# Mutating a minibinder against a HEAT repeat protein

The target is a HEAT repeat protein from Echinostomatoidea.

Target sequence: MSGEAVELFPTLDLLCAPKKLNREKGEERLRETTLTQHDLTFLCKWIADKLEGLSNWEEIYGGLMAANIMLQKVNDEQLNELNLIPELEARVLECHDNYEYRVRIAAGQLMGIMCHRRGLPMFKKFLPSVIHGVLDNLERSPDAPVTETESALRELIIAKVCL

Starting binder: SPRRLRRLLRRFERELQRLARARTPAARKAIVDRIIAVVQAIARELARDASEEDRRELEEFLEEFPDEVRRRR

The two are predicted to dock like this:
Amino acid sequence: MSGEAVELFPTLDLLCAPKKLNREKGEERLRETTLTQHDLTFLCKWIADKLEGLSNWEEIYGGLMAANIMLQKVNDEQLNELNLIPELEARVLECHDNYEYRVRIAAGQLMGIMCHRRGLPMFKKFLPSVIHGVLDNLERSPDAPVTETESALRELIIAKVCL
Amino acid sequence: SPRRLRRLLRRFERELQRLARARTPAARKAIVDRIIAVVQAIARELARDASEEDRRELEEFLEEFPDEVRRRR
């Protein structure tokens, strides 16, 4: 049967879990769940809450992954009825500067799907900040893993190129 | 072309690794200049099939891009 808002809470708790295996389980469950319009509206509010304020990195991660999965599942008509992408634009750039590398990677993946859904204008909007952030991070921490800092650009390119 | 984009992405990745190892301001500046050039090439390749107007707007954006990336302090 389809999921309802109450049924979603266990899945959303998994997305924010401290253990990676549990986060992966939550992601799989959310991908498999049929989401009603009520569920989509609830999820948009839930995501906004997780990406604001004093959330810990696991909660921010859960919000980013929920947003990514929503953008994979909704059609254009559903997306146009939601205010998801405009609300994500500033928050995803903030998340790309997060202390936790897993949050930075998740933010890059989300930017990629956002660019897939909105095309060249979104790509142009993100590119200067992404490159500035990558270069600035390497100047501050020259030993930082390069693969973490480049993930957003890779995801933008992958999302745009149809293989 | 997907092959050209993959080649450009590998070049971007290699330049980032060089930047992480660079010890002098002159070496860092040269590598940053090359990174900016590679990113511009990636953007042009992504817009290859875009309209003439979109490509013109992209070129205007890319003309300002190096300054927008570099901080002035």
């Amino acid at each position: 049967m389809s999921g309802e808002a109450v049924e979603l809470f266990p899945t959303l708790d998994l997305l924010c879990a401290p253990k990676k295996l549990n986060r992966e389980k939550g992601e799989e469950r959310l991908r498999e769940t049929t989401l009603t319009q009520h569920d989509l509206t609830f999820l948009c509010k839930w995501i906004a809450d997780k990406l604001e304020g004093l959330s810990n990195w696991e909660e921010i991660y859960g919000g980013l992954m929920a947003a990514n999965i929503m953008l994979q599942k909704v059609n254009d008509e559903q997306l146009n009825e939601l205010n998801l992408i405009p609300e994500l634009e500033a928050r995803v750039l903030e998340c790309h500067d997060n202390y936790e590398y897993r949050v930075r990677i998740a933010a890059g993946q989300l930017m990629g799907i956002m660019c897939h859904r909105r095309g060249l204008p979104m790509f142009k909007k993100f590119l200067p900040s992404v490159i500035h952030g990558v270069l600035d991070n390497l100047e501050r921490s020259p030993d930082a893993p390069v693969t973490e800092t480049e993930s957003a650009l890779r995801e933008l390119i992958i999302a745009k190129v149809c293989l | 072309s997907p092959r050209r984009l993959r080649r450009l992405l590998r070049r971007f990745e290699r330049e980032l690794q060089r930047l992480a190892r660079a010890r002098t301001p002159a070496a860092r500046k040269a590598i940053v200049d090359r990174i900016i050039a590679v990113v511009q090439a990636i953007a042009r390749e992504l817009a290859r099939d875009a309209s003439e107007e979109d490509r013109r707007e992209l070129e205007e954006f890319l003309e300002e891009f190096p300054d927008e990336v570099r901080r002035r302090r």

All structures and effects described here come from computation, and none has been measured in the laboratory.

## Asp33→Glu + Val39→Met + Leu46→Asp

All three mutations lie in binder helix 2. Asp33 has no steady contact, Val39 rests against the target's Leu127 and Ile131, and Leu46 meets its Phe123 and Lys160.

This candidate is predicted to be a far worse binder than the starting design, which remains the template, the best design so far. No reliable complex emerges. Crowding at position 39 or a charge beside Phe123 could be responsible, but the effects cannot be separated.

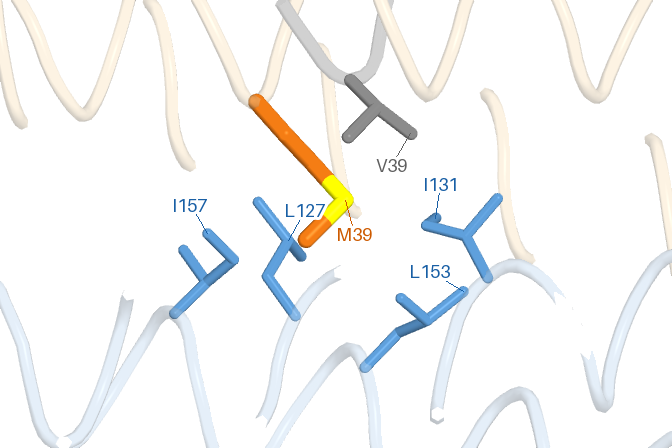
Val39→Met near target Leu127, Ile131, Leu153 and Ile157, with the old side chain gray, the new one orange and target residues blue. Only one of the repeated predictions is pictured each time, with dashes for its possible hydrogen bonds; the discussion ignores those that don't recur across predictions.

## Leu9→Ala + Ala43→Ser

Leu9, in binder helix 1, lies against the target's Arg154 and Ile157. Ala43, in helix 2, only grazes target Phe123.

Together, these mutations sharply lower predicted affinity and are dropped. Ser43 contacts Phe123, but Ala9 reaches only Ile157, and the binder's Phe65 loses target Pro128. Shrinking the leucine may leave a gap, though the serine could share the blame.

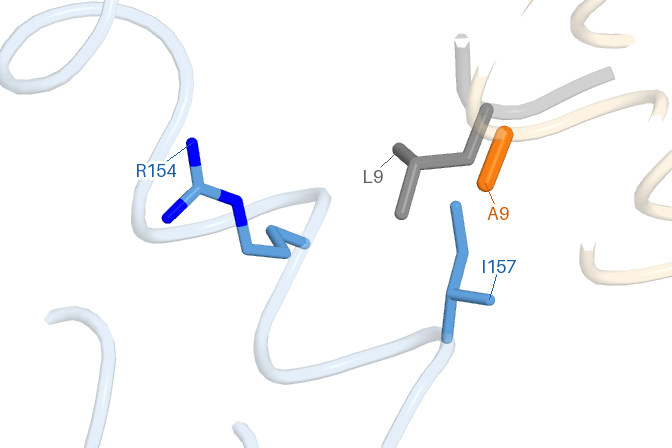
Leu9→Ala beside target Arg154 and Ile157.

## Leu16→Met

Leu16, in binder helix 1, nestles among the target's Val134, Leu138, Val146 and Glu150.

In the modelled complex, this candidate binds far less favorably than the template, which stays. Met16 keeps only Val134 and Leu138, and the binder's Ile35 loses target Leu135. Branched leucine probably fills this site better than slender, flexible methionine.

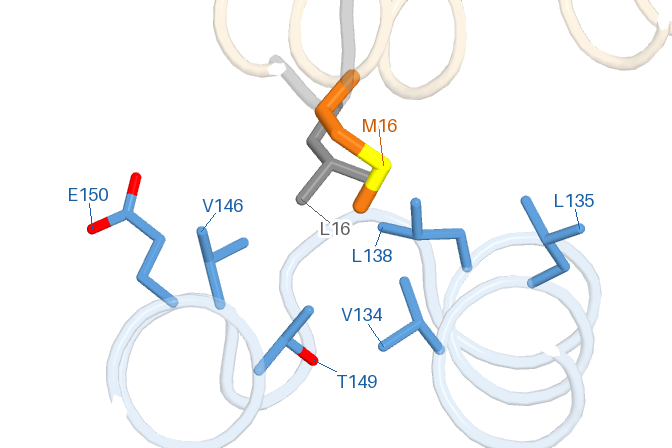
Leu16→Met among target Val134, Leu138, Val146 and Glu150.

## Ala20→Arg

Ala20, in binder helix 1, just brushes the target's Pro142 and Val146.

With this mutation, recognition of the target is predicted to improve, and the candidate becomes the template. Arg20 leans on target Leu138 and Val146 and hydrogen-bonds to the backbone of Pro142, Asp143 and Ala144. Its length likely lets it reach carbonyl oxygens in this loop, which suit arginine's hydrogen-bond donors.

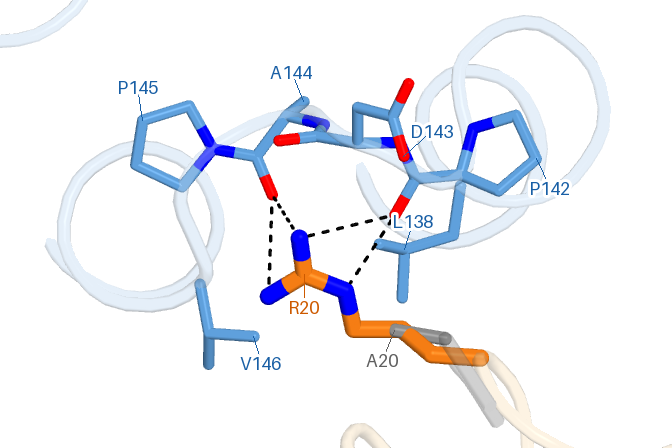
Ala20→Arg beside target Leu138, Pro142, Asp143, Ala144 and Val146.

## Gln17→Glu + Glu68→Leu

Gln17, in binder helix 1, touches target Val146, while Glu68, in helix 3, touches target Pro128.

Edited this way, the binder is expected to hold the target more strongly, and both mutations carry forward. Both contacts persist, and Leu68 adds a backbone hydrogen bond with target His132. The binder's Phe12 gains Val134, Ile35 loses Leu135, and Arg20 shifts from Asp143 and Val146 toward Ser141 and Pro142. Leucine plausibly suits the nonpolar ring of Pro128 better than glutamate, but neither mutation is tested alone.

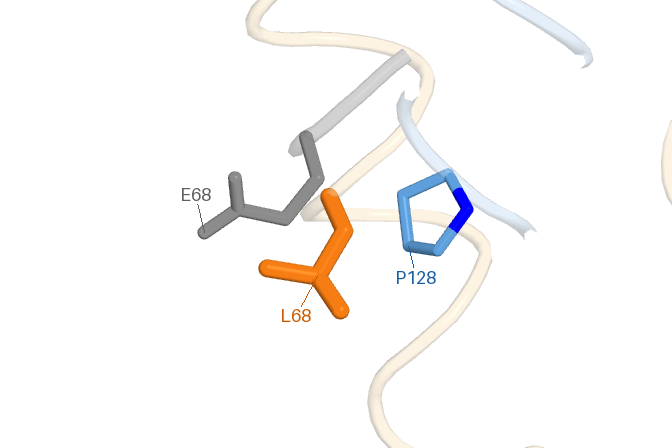
Glu68→Leu beside target Pro128.

## Arg20→Ala + Ala50→Val + Glu57→Gln

The binder's Arg20 hydrogen-bonds to the backbone of target Ser141, Pro142 and Ala144. Ala50, in a binder loop, has no steady partner, and Glu57, in helix 3, forms a salt bridge with target Lys124.

The model makes this a much poorer binder than the template, so it is set aside. It finds no dependable binding arrangement. Alanine cannot supply arginine's hydrogen bonds and glutamine cannot form a salt bridge, so both losses may count, as may the valine.

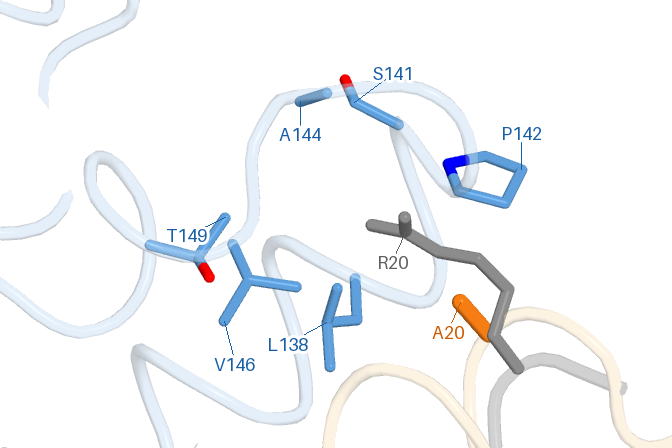
Arg20→Ala near target Ser141, Pro142 and Ala144.

## Phe65→Met

Phe65, in binder helix 3, covers the target's Leu127 and Pro128.

This mutation cuts predicted affinity steeply and is not kept. The complex can no longer be modelled with confidence, so contacts offer no explanation. Methionine is hydrophobic too, but may be too flexible to cover this patch well.

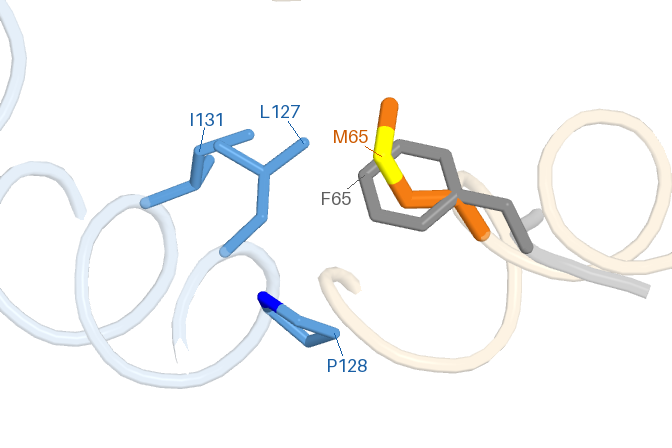
Phe65→Met near target Leu127, Pro128 and Ile131.

## Ala50→Val + Phe61→Ala + Arg72→Gln

The binder's Ala50 has no lasting contact. Phe61, in helix 3, spans target Lys124, Leu127 and Pro128, and Arg72, in the binder's tail, touches target His132.

Computed binding is far less favorable than for the template, which stands. No convincing placement is found. Removing the broad Phe61 ring is a likely cause, although the other mutations may contribute.

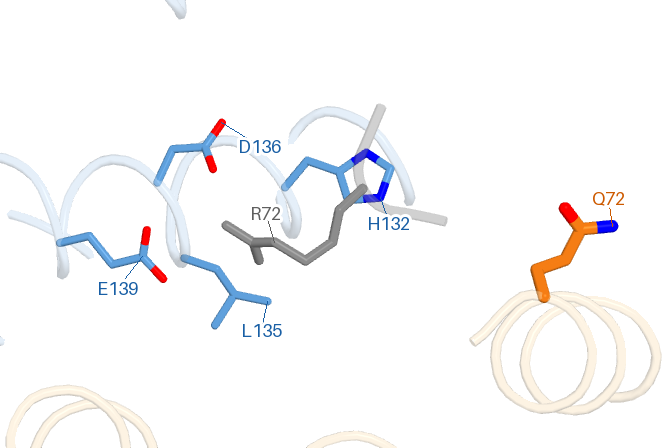
Arg72→Gln near target His132, Leu135, Asp136 and Glu139, with the candidate overlaid on the template's pose.

## Leu46→Ala

In the template, Leu46 of binder helix 2 contacts target Phe123.

Should this mutation be made, predicted recognition continues about unaltered, so the template keeps its leucine. Ala46 touches target Lys160 instead, and the binder's Glu13 loses its salt bridge with Arg154. A large side chain appears unnecessary at position 46.

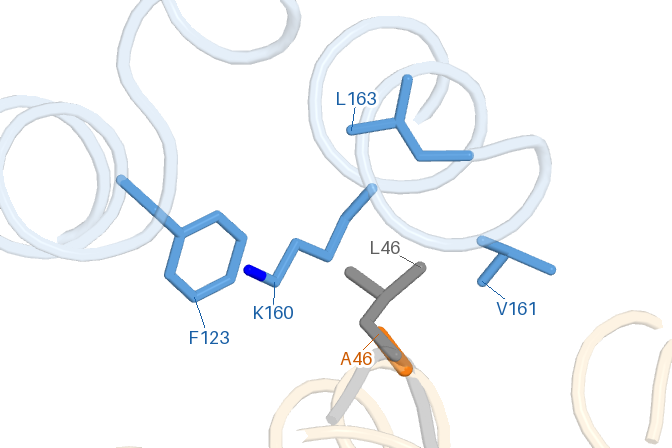
Leu46→Ala near target Phe123 and Lys160.

## Leu9→Arg + Glu17→Gln + Leu68→Trp

The binder's Leu9 now sits against target Glu150 and Arg154, and Glu17 against Val146. Leu68 touches target Pro128 and makes a backbone hydrogen bond with His132.

So edited, the binder is expected to bind far more weakly, and the template is unchanged. The model settles on no trustworthy complex. Arg9 might be repelled by Arg154, or Trp68 might be too bulky, but this candidate cannot show which matters.

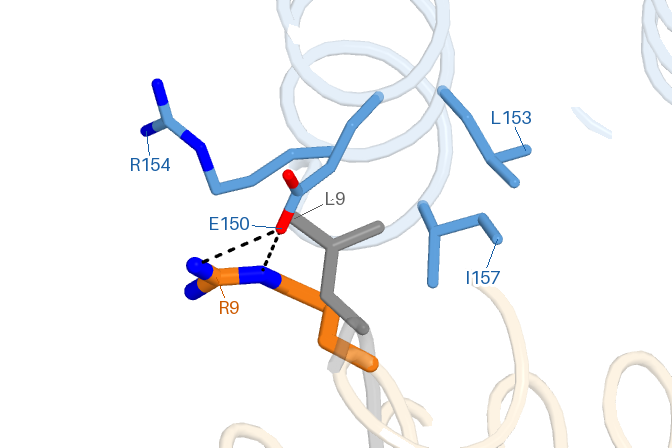
Leu9→Arg near target Glu150, Leu153, Arg154 and Ile157.

## Arg6→Glu + Leu9→Phe + Leu46→Ala

Arg6, in binder helix 1, has no steady contact. Leu9 meets target Glu150 and Arg154, and Leu46 meets target Phe123.

This candidate is a better predicted binder than the template and replaces it. Glu6 forms a salt bridge with target Arg154, Phe9 lies across Leu153, Arg154 and Ile157, and Ala46 touches Ile157. The binder's Phe12 loses Ile131. Since Leu46→Ala alone changes little, the gain probably comes from the complementary charge, the larger hydrophobic ring, or both.

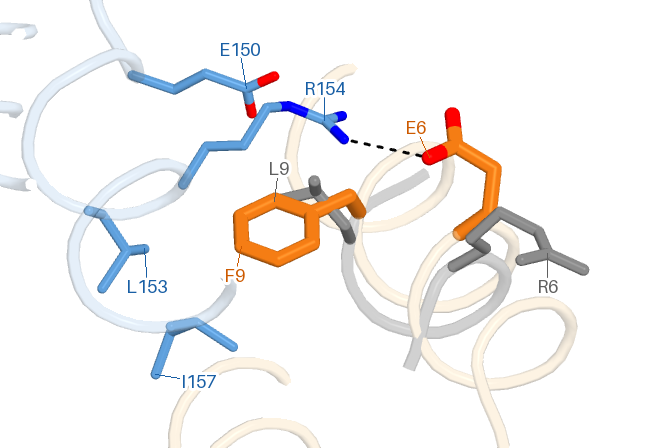
Leu9→Phe + Arg6→Glu beside target Glu150, Leu153, Arg154 and Ile157.

## Phe65→Leu

In this template, the binder's Phe65 contacts target Leu127, Pro128 and Ile131.

The mutation leaves predicted affinity about the same, and Phe65 stays. Leu65 keeps all these partners, while the binder's Arg73 gains His132 and Ala46 loses Ile157. An aromatic ring seems optional here. Given the methionine result on an earlier template, shape probably matters as well as hydrophobicity.

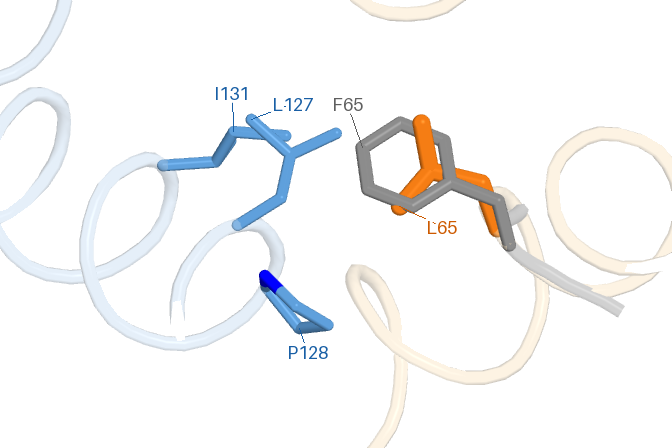
Phe65→Leu against target Leu127, Pro128 and Ile131.

## Val69→Glu

Val69, in binder helix 3, rests on target Ile131 and makes a backbone hydrogen bond with His132.

In the modelled complex, this candidate binds much less favorably than the template and is discarded. Glu69 holds no steady contact, and the binder's Ala43 loses target Phe123. A carboxylate likely prefers water to the nonpolar surface of Ile131.

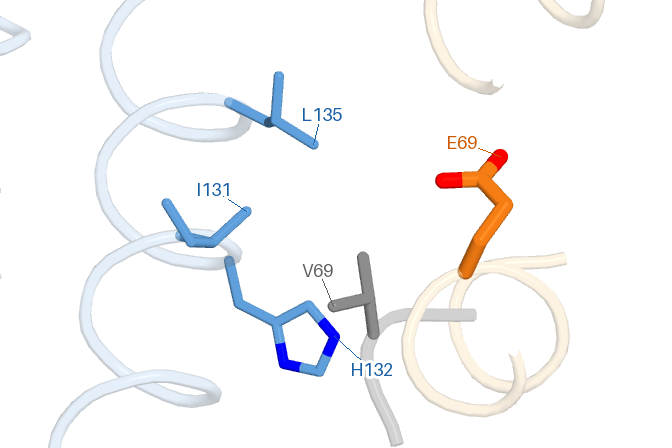
Val69→Glu near target Ile131, His132 and Leu135.

## Phe61→Gln

The binder's Phe61 now lies against target Lys124 and Pro128.

With this mutation, predicted recognition deteriorates greatly, so Phe61 is retained. Gln61 keeps Lys124 but loses Pro128. A polar amide is probably a poor substitute for a flat ring that covers both proline and the hydrocarbon stem of lysine.

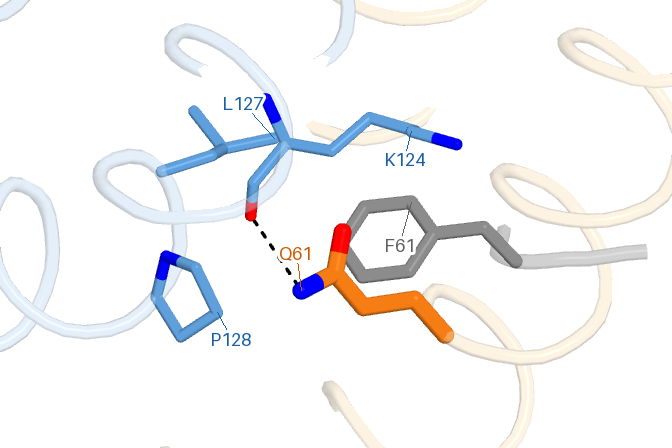
Phe61→Gln near target Lys124, Leu127 and Pro128.

## Phe9→Tyr

The binder's Phe9 contacts target Leu153, Arg154 and Ile157.

Given a tyrosine here, the binder is expected to bind less strongly, and the template stays. Tyr9 keeps those partners and adds packing and hydrogen bonds with target Glu150, including its backbone. The contacts therefore do not explain the decline. Stripping water from the hydroxyl may cost more than the new bonds return.

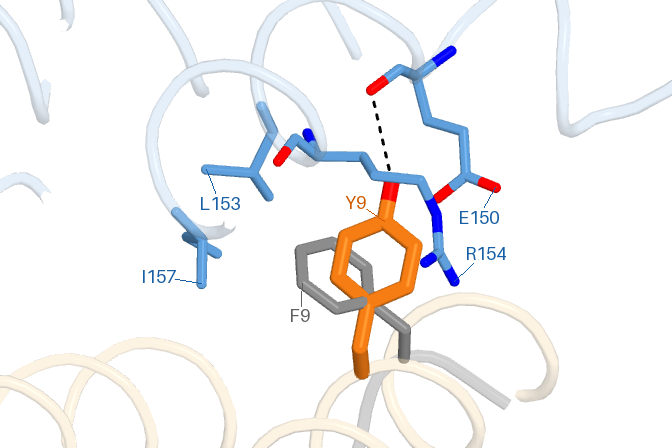
Phe9→Tyr among target Glu150, Leu153, Arg154 and Ile157.

## Phe61→Gly + Val69→Ser

In binder helix 3, Phe61 covers target Lys124 and Pro128, while Val69 touches Ile131 and makes a backbone hydrogen bond with His132.

The candidate is predicted to be a far worse binder than the template and goes no further. It yields no credible complex. Both mutations remove hydrophobic surface at positions already shown to be sensitive, and glycine may also loosen the helix.

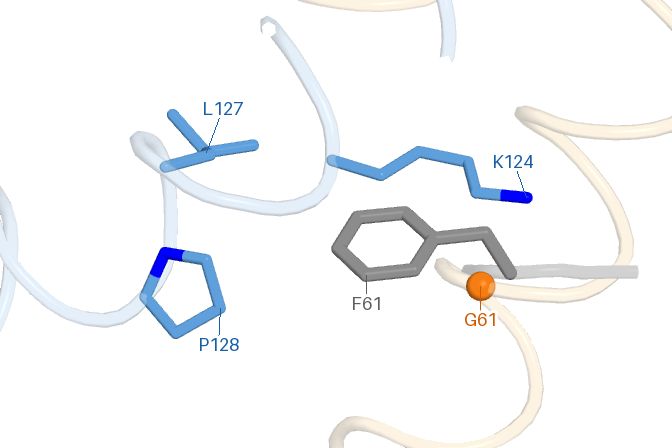
Phe61→Gly near target Lys124, Leu127 and Pro128, with the candidate overlaid on the template's pose.

## Ala47→Tyr

Ala47, in binder helix 2, has no steady contact with the target.

This mutation raises predicted affinity and is adopted. Tyr47 reaches the target's Leu120, Phe123 and Lys160. Its large ring likely covers nonpolar surface that alanine is too short to reach.

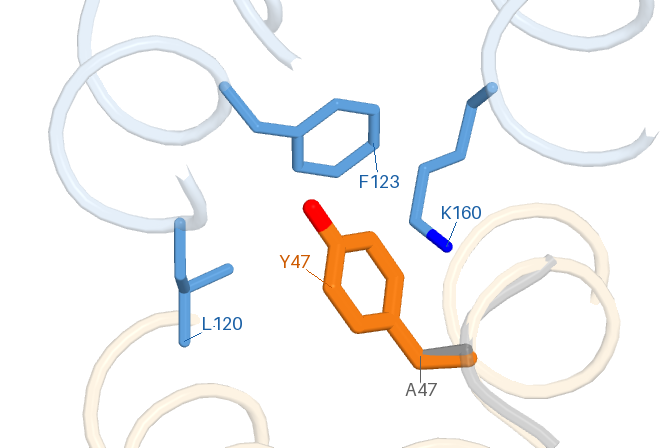
Ala47→Tyr beside target Leu120, Phe123 and Lys160.

## The final design

The best design overall carries Arg6→Glu + Leu9→Phe + Gln17→Glu + Ala20→Arg + Leu46→Ala + Ala47→Tyr + Glu68→Leu. Its interface is modelled with confidence, and it is predicted to bind far better than the starting binder.

Final sequence: SPRRLERLFRRFERELERLRRARTPAARKAIVDRIIAVVQAIAREAYRDASEEDRRELEEFLEEFPDLVRRRR

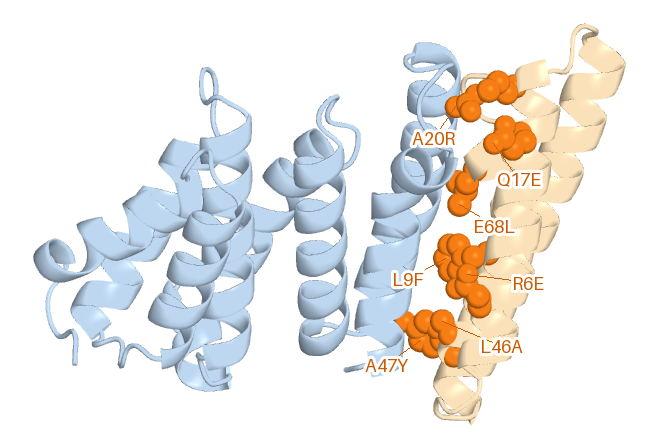
The whole final complex, with the target pale blue, the binder pale orange and side chains that differ from the start as orange spheres.

## What this target wants from a binder

The predictions favor well-fitted hydrophobic side chains along the target's helices. On binder helix 1, that means Leu16 against target Val134, Leu138 and Val146, and Phe9 over Leu153 and Ile157. On helix 3, it means a ring at position 61 over target Lys124 and Pro128, phenylalanine or leucine at 65 by Leu127, and valine at 69 against Ile131. On helix 2, position 46 can be small, while tyrosine at 47 extends the interface to target Leu120, Phe123 and Lys160.

Polar groups are favored where the target offers suitable partners, most clearly for the binder's Arg20 at the backbone of the target's Ser141 to Ala144 loop. The binder's Glu6, paired with target Arg154, and Leu68, beside target Pro128, also belong to improved candidates, though neither is tested alone.

The predictions argue against methionine at binder positions 16 and 65, small or polar residues at 61, glutamate at 69 and tyrosine at 9. Similar hydrophobicity does not ensure a fit, and added hydrogen bonds do not ensure stronger predicted binding.